Reshaping a nanobody against an AbfB domain-containing protein

The target is an AbfB domain-containing protein from Actinomycetes, possibly a single domain of it. The site combines loops with stretches of strand and helix.

Target sequence: MAAEIDSSHIIDEASEHPLISVSQDAMWQLVPGLASSAGVSFRSVNHPDRYLRHTNYVLTPAANDGSSTFAADATFHRVAGLADPTWTSFRSHNFPDRHIRHADYVLRIDPISTASPAVDRQDATFRTGY

Starting nanobody sequence: QVKLEESGGGLVQAGGSLRLSCAASERISGNYADAWFRQAPGAEREFVAVILGKDGKTYYADSVKGRFTISRDNAKVTVYLQMNNLKREDTAVYFCAVMTMSKESRGYYIENYWGQGTQVTVSS

The predicted pose of the binder on its target:
Amino acid sequence: MAAEIDSSHIIDEASEHPLISVSQDAMWQLVPGLASSAGVSFRSVNHPDRYLRHTNYVLTPAANDGSSTFAADATFHRVAGLADPTWTSFRSHNFPDRHIRHADYVLRIDPISTASPAVDRQDATFRTGY
Amino acid sequence: QVKLEESGGGLVQAGGSLRLSCAASERISGNYADAWFRQAPGAEREFVAVILGKDGKTYYADSVKGRFTISRDNAKVTVYLQMNNLKREDTAVYFCAVMTMSKESRGYYIENYWGQGTQVTVSS
């Protein structure tokens, strides 16, 4: 069965940095997680062999090398939004105390919980159109 | 709310040109990226081109580089895809997409809008 990839729900990374792979990967598809089908991975729309993965806690696009480490770094779990439970936060698969957050035009994984300051929780909370 | 309408598709001979247009029903606040995708029969939807809202940088799939040009006319709220030197492999339904991102009190609101598609058929 062909995987159902809903390209109508693309999350874009707001990166302006001049690194070729980062600056060229403007749009992302949510696909089943590389390390767990219960989670998601962010597949680059303009470079479909690349996924967002964390490296030193920063999300960067990288080509899937097929390793279990890459798969875990590139897998995230949707959870209730830390600033609003009707929205979404993304918890890291292999660093489960960390969530994706937007900070200074960079996506990263940081230790953020419901006890964190409101600004930090808001930075980690997303609503995607569907 | 926002509706996208593609136009400009049709039948064209190999080596020919077409210009696709994608008109938005209203100005889009928080415009992050405008893009074109295509889907051939029996294939997955694939990326063609994107233009970024922030700085106007453009990116293309390898298969169309040098032949296709994406552009945007902010005054008309319209995105274009100029397709030159068309090949049989370019036959597909072409979709425009617009991605928006805005910061709200609850976090980031991200929305994707898609058109219904326009058929491009390249004959030999």
């Amino acid at each position: 069965m062909a995987a159902e990839i809903d390209s109508s729900h693309i999350i874009d990374e707001a990166s302006e940095h001049p690194l070729i792979s980062v600056s060229q990967d403007a749009m992302w598809q949510l696909v089943p997680g590389l390390a767990s089908s219960a989670g998601v991975s962010f597949r680059s729309v303009n470079h479909p062999d690349r996924y967002l993965r964390h490296t030193n806690y920063v999300l960067t696009p990288a080509a899937n090398d097929g390793s279990s480490t890459f798969a875990a770094d590139a897998t995230f779990h949707r959870v209730a939004g830390l600033a609003d439970p009707t929205w979404t936060s993304f918890r890291s698969h292999n660093f489960p105390d960390r969530h994706i957050r937007h900070a200074d035009y960079v996506l990263r994984i940081d230790p953020i919980s419901t006890a964190s300051p409101a600004v930090d929780r808001q930075d980690a909370t997303f609503r995607t159109g569907y | 709310q926002v509706k996208l309408e593609e136009s400009g598709g049709g039948l064209v001979q190999a080596g020919g040109s077409l210009r696709l247009s994608c008109a938005a029903s209203e100005r889009i606040s928080g415009n992050y990226a405008d893009a074109w995708f295509r889907q051939a029969p029996g294939a997955e939807r694939e990326f063609v081109a994107v233009i970024l809202g922030k700085d106007g940088k453009t990116y293309y799939a390898d298969s169309v580089k040098g032949r296709f040009t994406i552009s945007r006319d902010n005054a008309k709220v319209t995105v274009y895809l100029q397709m030159n030197n068309l090949k049989r492999e370019d036959t597909a339904v072409y979709f425009c997409a617009v991605m928006t991102m805005s910061k709200e009190s609850r976090g980031y609101y991200i929305e994707n809008y898609w058109g219904q598609g326009t058929q491009v058929t390249v004959s030999s």

Numbering runs sequentially along each chain, with no antibody scheme. Replacements are always in the binder, whose variable loops are CDR1, CDR2 and CDR3. All structures and binding effects are computed, not measured, and may be mistaken. Each candidate is made from and compared with the best design so far, the incumbent.

Candidate 1 carries Lys54Arg and Tyr59Asp in CDR2. Lys54 grazes target Tyr105, and Tyr59 rests on target Gln24. True or false: it binds about as well as the starting design?

Result: False; it is predicted to bind better and becomes the incumbent. The binder shifts, Arg54 grazes target Glu16, and Asp59 hydrogen-bonds to target Asn46 and His47. A carboxylate suits those donors and may explain the gain, though neither replacement is tested alone.

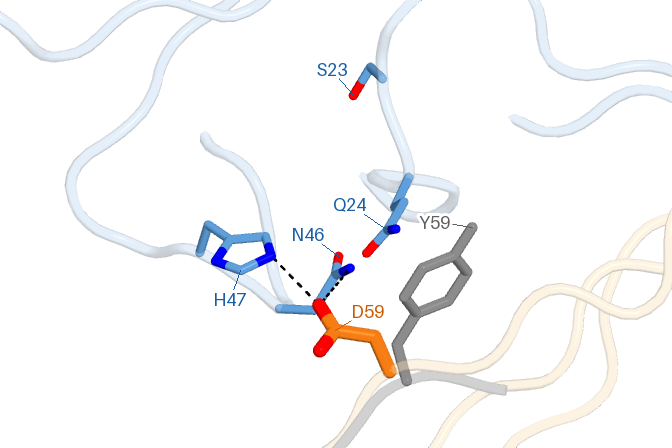
Tyr59Asp beside target Gln24, Asn46 and His47, with the old side chain gray, the new one orange and target residues blue. Here and below, any dashes link polar atoms that lie close in one sampled model; the description keeps to bonds found in a majority of the models.

Candidate 2 carries Arg54Lys and, in CDR3, Met101Ile. Arg54 grazes target Glu16, and Met101 lies against target His102. Does the pair strengthen, weaken or preserve binding?

Result: Preserves it, by this prediction, so the incumbent stays. Lys54 brushes target Tyr105, Ile101 has no stable partner, and binder Glu111 gains contact with target Gly129. Since lysine returns without evident cost, Asp59 seems the likelier source of the earlier gain.

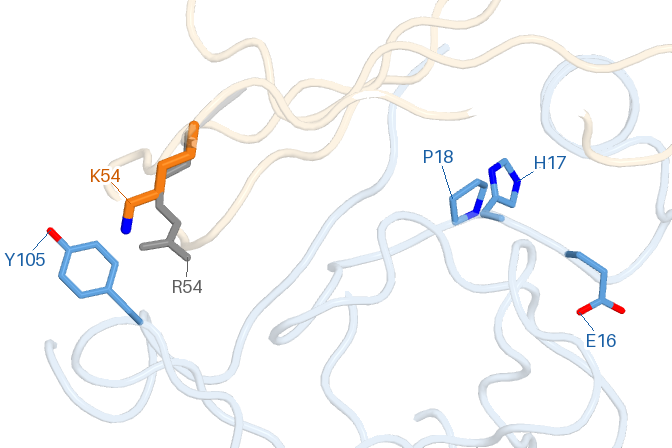
Arg54Lys with target Glu16 and Tyr105.

Candidate 3 carries Tyr32Phe in CDR1 and Tyr108Phe in CDR3. Tyr32 touches target Ala14. Tyr108 hydrogen-bonds to target His102, nestles among His102, Asp123 and Phe126, and pairs its backbone with Thr125 and Arg127. Does the binder hold on any differently?

Result: Not really; predicted binding is similar, and the incumbent stays. Phe32 meets target Ile10. Phe108 loses the bond to target His102 but keeps the packing and backbone pairing, suggesting that the hydroxyl is dispensable.

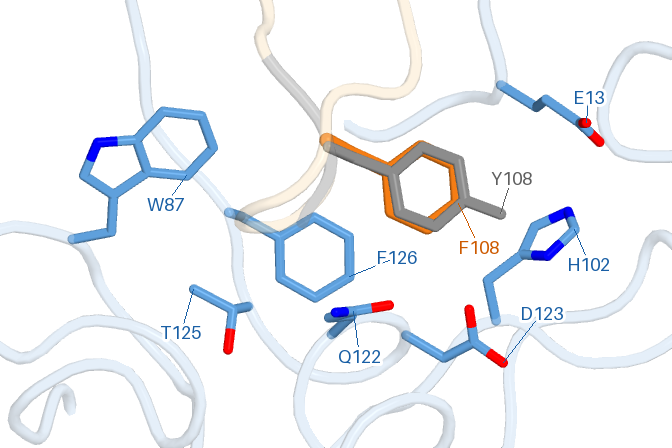
Tyr108Phe among target His102, Asp123, Thr125 and Phe126.

Candidate 4 carries Ala33Gln, Asp59Thr and Tyr109Asp. Ala33 in CDR1 has no stable partner, Asp59 bonds to target Asn46 and His47, and Tyr109 in CDR3 lies against target Trp87, Arg127 and Gly129. True or false: candidate and incumbent bind about equally?

Result: True, as modelled, and nothing is kept. Gln33 skims target Ser21 and Ala26, Thr59 trades the hydrogen bonds for contact with target Gln24, and Asp109 touches target Trp87 and forms a salt bridge with Arg127. A gain at 109 may offset a loss at 59.

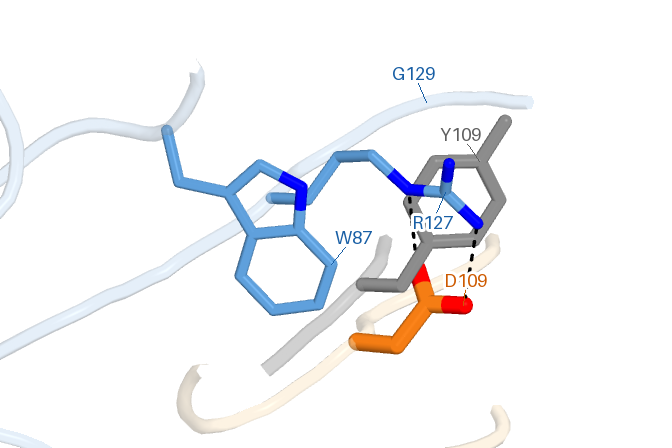
Tyr109Asp with target Trp87, Arg127 and Gly129.

Candidate 5 carries Asn31Leu in CDR1 and Arg106Trp in CDR3. Asn31 makes no lasting contact, while Arg106 lies against target Asp84 and Trp87. Is binding strengthened, weakened or preserved?

Result: Greatly weakened, by this prediction, and the incumbent stays. No reliable bound arrangement emerges, so new contacts are unknown. A bulky, neutral tryptophan plausibly suits the acidic target Asp84 less than a flexible, positive arginine does, but Leu31 could contribute.

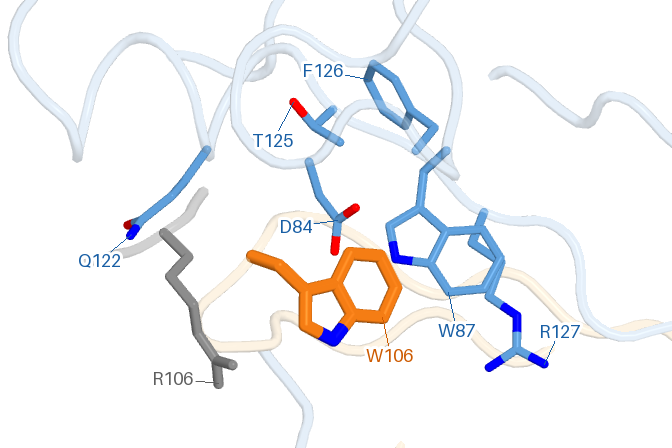
Arg106Trp near target Asp84 and Trp87.

Candidate 6 carries Tyr32Leu, Gly107Thr and Tyr109Gly. Tyr32 touches target Ala14, Gly107 in CDR3 skims target Trp87, Gln122 and Thr125, and Tyr109 rests on target Trp87, Arg127 and Gly129. Does the binder's hold change?

Result: Yes, it is predicted to lose much of its hold, and the incumbent stays. The binder cannot be placed with confidence. Crowding at 107 and lost packing at 109 are both possible causes.

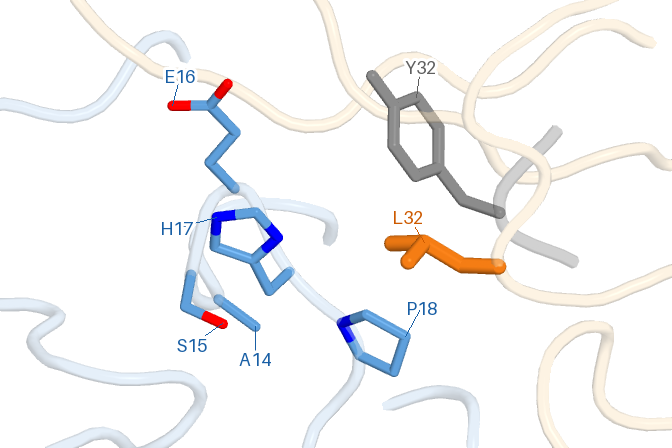
Tyr32Leu beside the target stretch from Ala14 to Pro18.

Candidate 7 carries Gly30Ser, Tyr32Asn and Gly107Ala. Gly30 in CDR1 has no regular partner, Tyr32 touches target Ala14, and Gly107 skims target Trp87, Gln122 and Thr125. True or false: binding stays about equal?

Result: False; predicted binding is far worse, and nothing is kept. Again there is no dependable structure. Even a methyl group at 107 might disturb a loop shape that needs glycine, but this candidate and the previous one also both replace Tyr32.

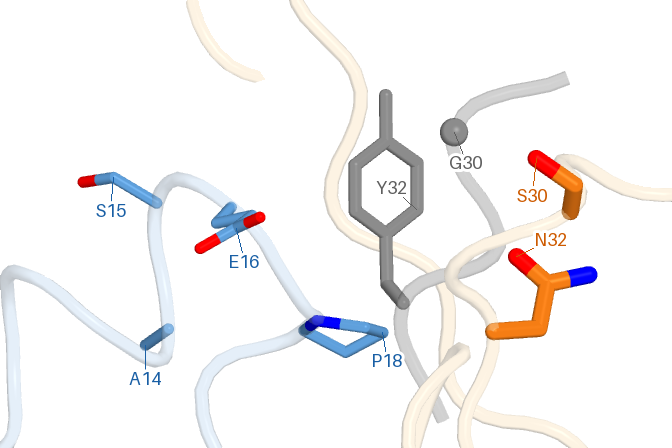
Tyr32Asn and Gly30Ser with target Ala14, Ser15, Glu16 and Pro18.

Candidate 8 carries only Tyr109Asn, replacing the ring that rests on target Trp87, Arg127 and Gly129. What is your best estimate: stronger, weaker or preserved binding?

Result: Stronger, by this prediction, and it becomes the incumbent. Asn109 hydrogen-bonds to target Arg127, and binder Glu111 gains a salt bridge to the same arginine. The gain belongs to this one replacement, probably because a small polar side chain engages the arginine while leaving room for a second partner.

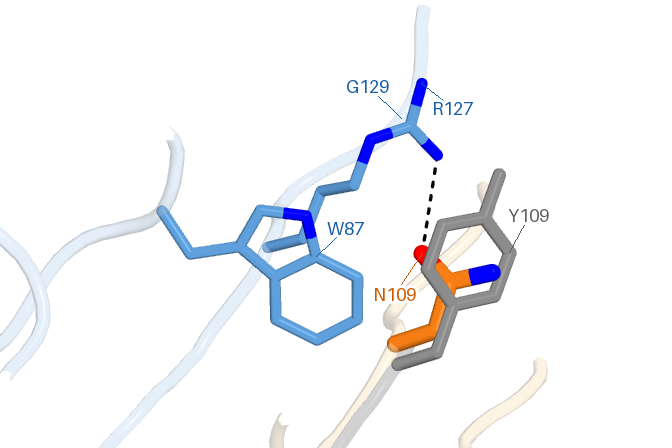
Tyr109Asn with target Trp87, Arg127 and Gly129.

Candidate 9 carries Ile28Pro, Tyr32Thr and Ile110Tyr. Ile28 in CDR1 has no stable contact, and Tyr32 now touches target Asp12 and bonds to its backbone. Ile110 in CDR3 touches target Ile11 and Thr128 and pairs its backbone with Arg127 and Gly129. Does the binder hold on differently?

Result: Yes, it is predicted to hold on better, and all three replacements enter the incumbent. Pro28 remains unengaged, and Thr32 grazes target Ser8. Tyr110 keeps the backbone pairing, lies against target Ile20 and Phe126, and hydrogen-bonds to His102. In the shifted complex, binder Tyr108 gives up its bond to target His102 and its contact with Phe126. The reach and polar tip of Tyr110 offer a likely explanation, though its effect is not isolated here.

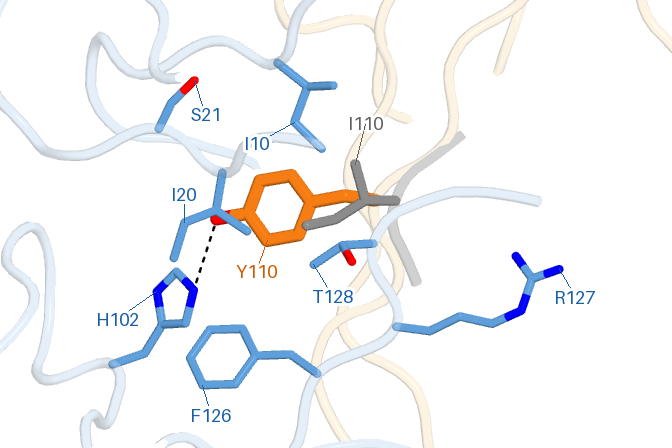
Ile110Tyr among target Ile20, His102, Phe126 and Thr128.

Candidate 10 carries Asp59Gly, Glu104Pro and Arg106Ile. Asp59 bonds to target Asn46, Glu104 in CDR3 touches target Trp87, and Arg106 lies against target Trp87 and forms a salt bridge with Asp84. True or false: it binds about as well as the incumbent?

Result: False; it is predicted to bind worse and is dropped. Gly59 loses contact, Pro104 only brushes target Trp87, and Ile106 keeps the packing without the charge. Binder Glu111 also loses its bridge to target Arg127. The missing polar interactions probably account for the decline together.

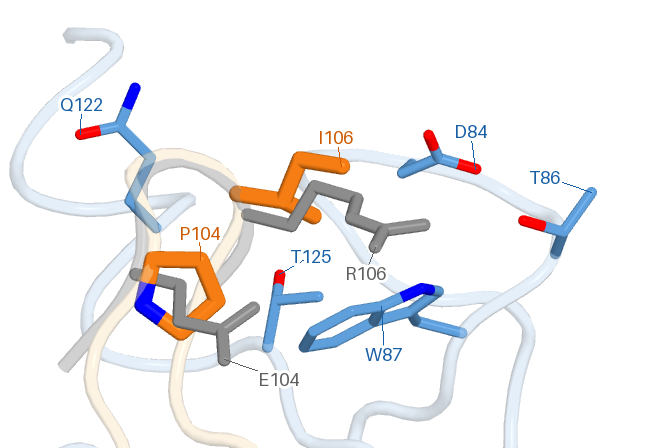
Arg106Ile and Glu104Pro near target Asp84, Thr86 and Trp87.

Candidate 11 carries only Tyr110Gly. Tyr110 touches target Ile20 and Phe126, bonds to His102, and pairs its backbone with Arg127 and Gly129. Does glycine strengthen, weaken or preserve binding?

Result: Weakens it, as computed, so Tyr110 stays. The backbone pairing survives, but the side-chain contacts vanish, and binder Tyr108 returns to target Phe126 without making up the loss. This isolates the value of the side chain at 110, which likely comes from its fit against the target.

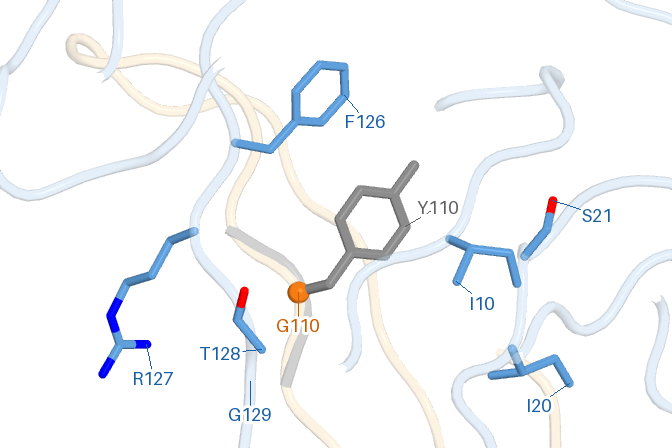
Tyr110Gly with target Ile20, Phe126, Arg127 and Gly129.

Candidate 12 carries Arg106Tyr and Tyr108Glu. Arg106 bridges to target Asp84 and touches Trp87. Tyr108 rests on target His102 and Asp123 and pairs its backbone with Thr125 and Arg127. Is the binder's hold any different?

Result: Yes, its predicted hold is far weaker, and the incumbent stays. Without a trustworthy structure, chemistry can only suggest why: Tyr106 cannot form the salt bridge, and Glu108 would put a negative charge near target Asp123.

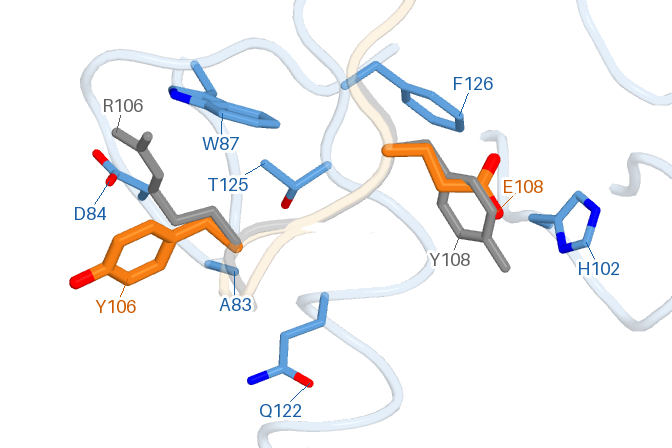
Tyr108Glu and Arg106Tyr with target Asp84, Trp87 and His102.

Candidate 13 carries only Asn31Thr, at a CDR1 position with no lasting target contact. True or false: candidate and incumbent bind about equally?

Result: True, by prediction, and Asn31 is retained. Thr31 likewise finds no partner, which probably explains the tolerance. Elsewhere, binder Phe37 gains contact with target Met27 while binder Tyr110 loses target Ile20.

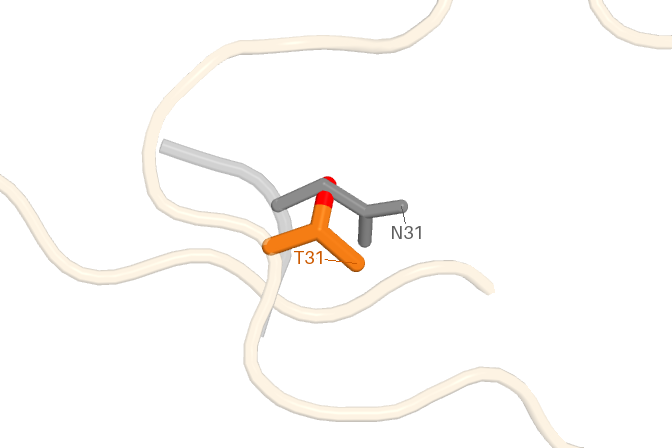
Asn31Thr, with no target residue near enough to be drawn.

Candidate 14 carries Gly107Val and Tyr110Phe. Gly107 skims target Trp87, Gln122 and Thr125, while Tyr110 touches target Ile20 and Phe126 and bonds to His102. Would you expect stronger, weaker or preserved binding?

Result: Weaker, by this prediction, and neither is kept. Val107 presses on the glycine's neighbours plus target Phe126 and Arg127, while Phe110 keeps only the backbone pairing. Contacts rearrange along CDR3: binder Glu104 gains a bridge to target Arg127, but binder Ser105 loses its bond to target Gln122 and binder Arg106 leaves target Asp84. Valine may push the loop out of place, although the lost hydroxyl at 110 could also matter.

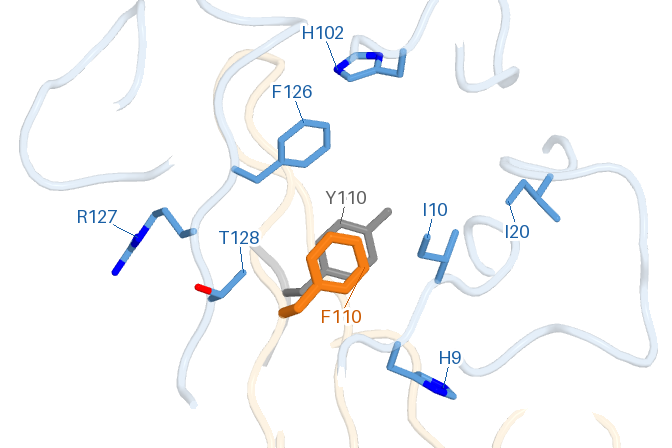
Tyr110Phe among target Ile20, His102 and Phe126.

Candidate 15 carries Ser105Asp and Tyr110Trp, both in CDR3. Ser105 has a backbone hydrogen bond with target Gln122, and the Tyr110 side chain engages target Ile20, Phe126 and His102. Does the binder hold on any differently?

Result: Yes, it loses hold in the prediction, and the incumbent stays. Both positions keep their backbone bonds. Trp110 lies against target Phe42, Phe126 and Thr128, giving up Ile20 and the bond to His102. The larger ring may fit less well, or Asp105 may be unwelcome near the acidic target Asp123.

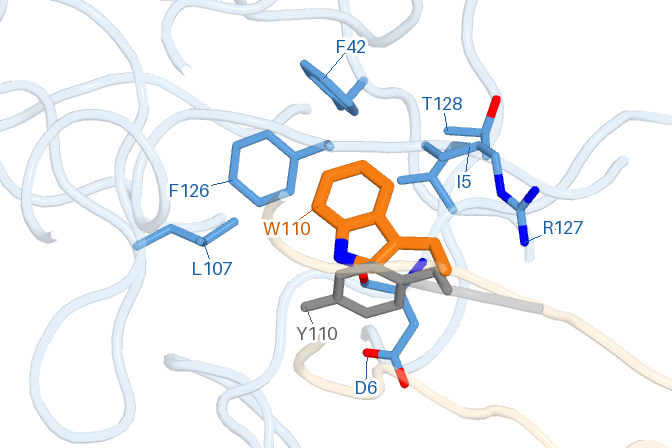
Tyr110Trp with target Phe42, Phe126 and Thr128.

Candidate 16 carries Met99Lys, Gly107Asn and Asn112Arg, all in CDR3. Met99 touches target His9 and Ile10, Gly107 skims target Trp87, Gln122 and Thr125, and Asn112 touches target Ile10. True or false: binding is about equal to the incumbent's?

Result: False; predicted binding is far worse, with no reliable placement, and nothing is kept. Two positive charges beside the hydrophobic target Ile10 could be costly, as could another loss of Gly107.

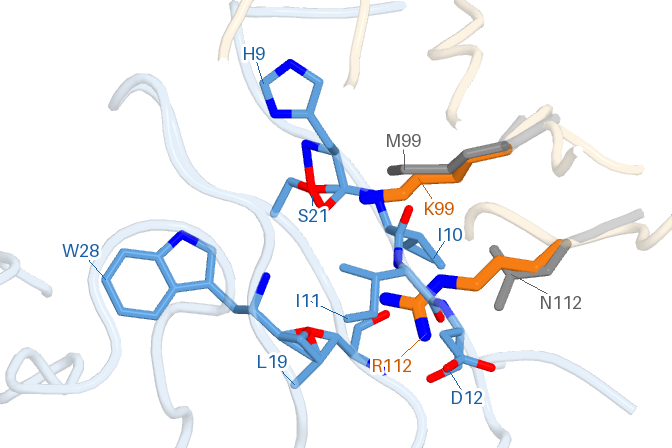
Asn112Arg and Met99Lys overlaid on the incumbent's pose, near target His9, Ile10 and Asp12.

Candidate 17 carries only Thr32Leu, where the threonine grazes target Ser8. Does leucine strengthen, weaken or preserve binding?

Result: Preserves it, as modelled, so Thr32 stays. The binder shifts and Leu32 brushes target Ser23, suggesting a peripheral position. That points toward the CDR3 replacements as the trouble in candidate 6, although the surrounding sequence has since changed.

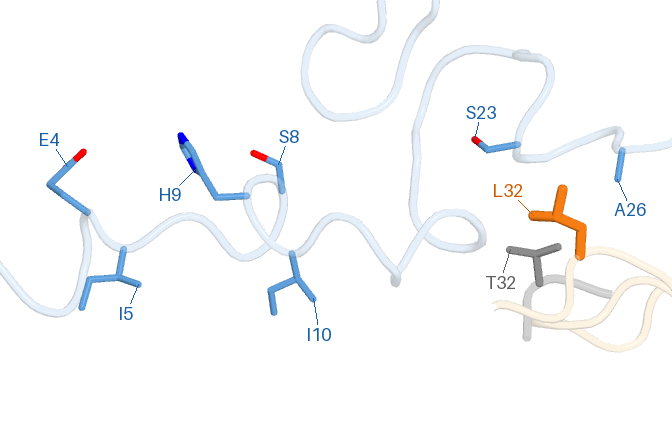
Thr32Leu with target Ser8, Ile10 and Ser23.

The best design overall is candidate 9, which differs from the start by Ile28Pro, Tyr32Thr, Lys54Arg, Tyr59Asp, Tyr109Asn and Ile110Tyr. It is predicted to bind far better than the start, with moderate confidence in the modelled interface.

Final sequence: QVKLEESGGGLVQAGGSLRLSCAASERPSGNTADAWFRQAPGAEREFVAVILGRDGKTDYADSVKGRFTISRDNAKVTVYLQMNNLKREDTAVYFCAVMTMSKESRGYNYENYWGQGTQVTVSS

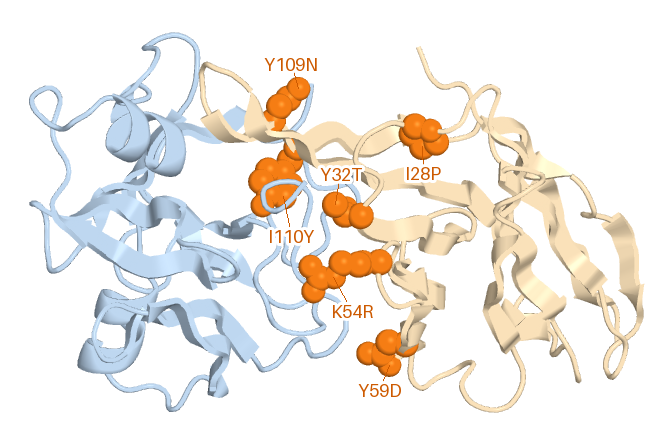
The whole final complex, with the target pale blue, the binder pale orange and side chains that differ from the start as orange spheres.

The predictions favor a CDR3 that pairs its backbone, at binder positions 108 and 110, with target Thr125, Arg127 and Gly129. Along that stretch they favor an aromatic ring at 108, with or without a hydroxyl, and tyrosine at 110 to reach target Ile20, Phe126 and His102. A small polar residue at 109, best supported for asparagine, joins binder Glu111 in engaging target Arg127. Evidence from combined replacements also supports glycine at 107, arginine at 106 against target Asp84 and Trp87, and aspartate at 59 facing target Asn46.

Binder positions 31, 32 and 54 appear more forgiving. The predictions argue against removing the side chain at 110 and, less certainly because several changes came together, against other rings there, any side chain at 107, loss of charge at 106, an acid at 108, and positive charges at 99 and 112 beside target Ile10.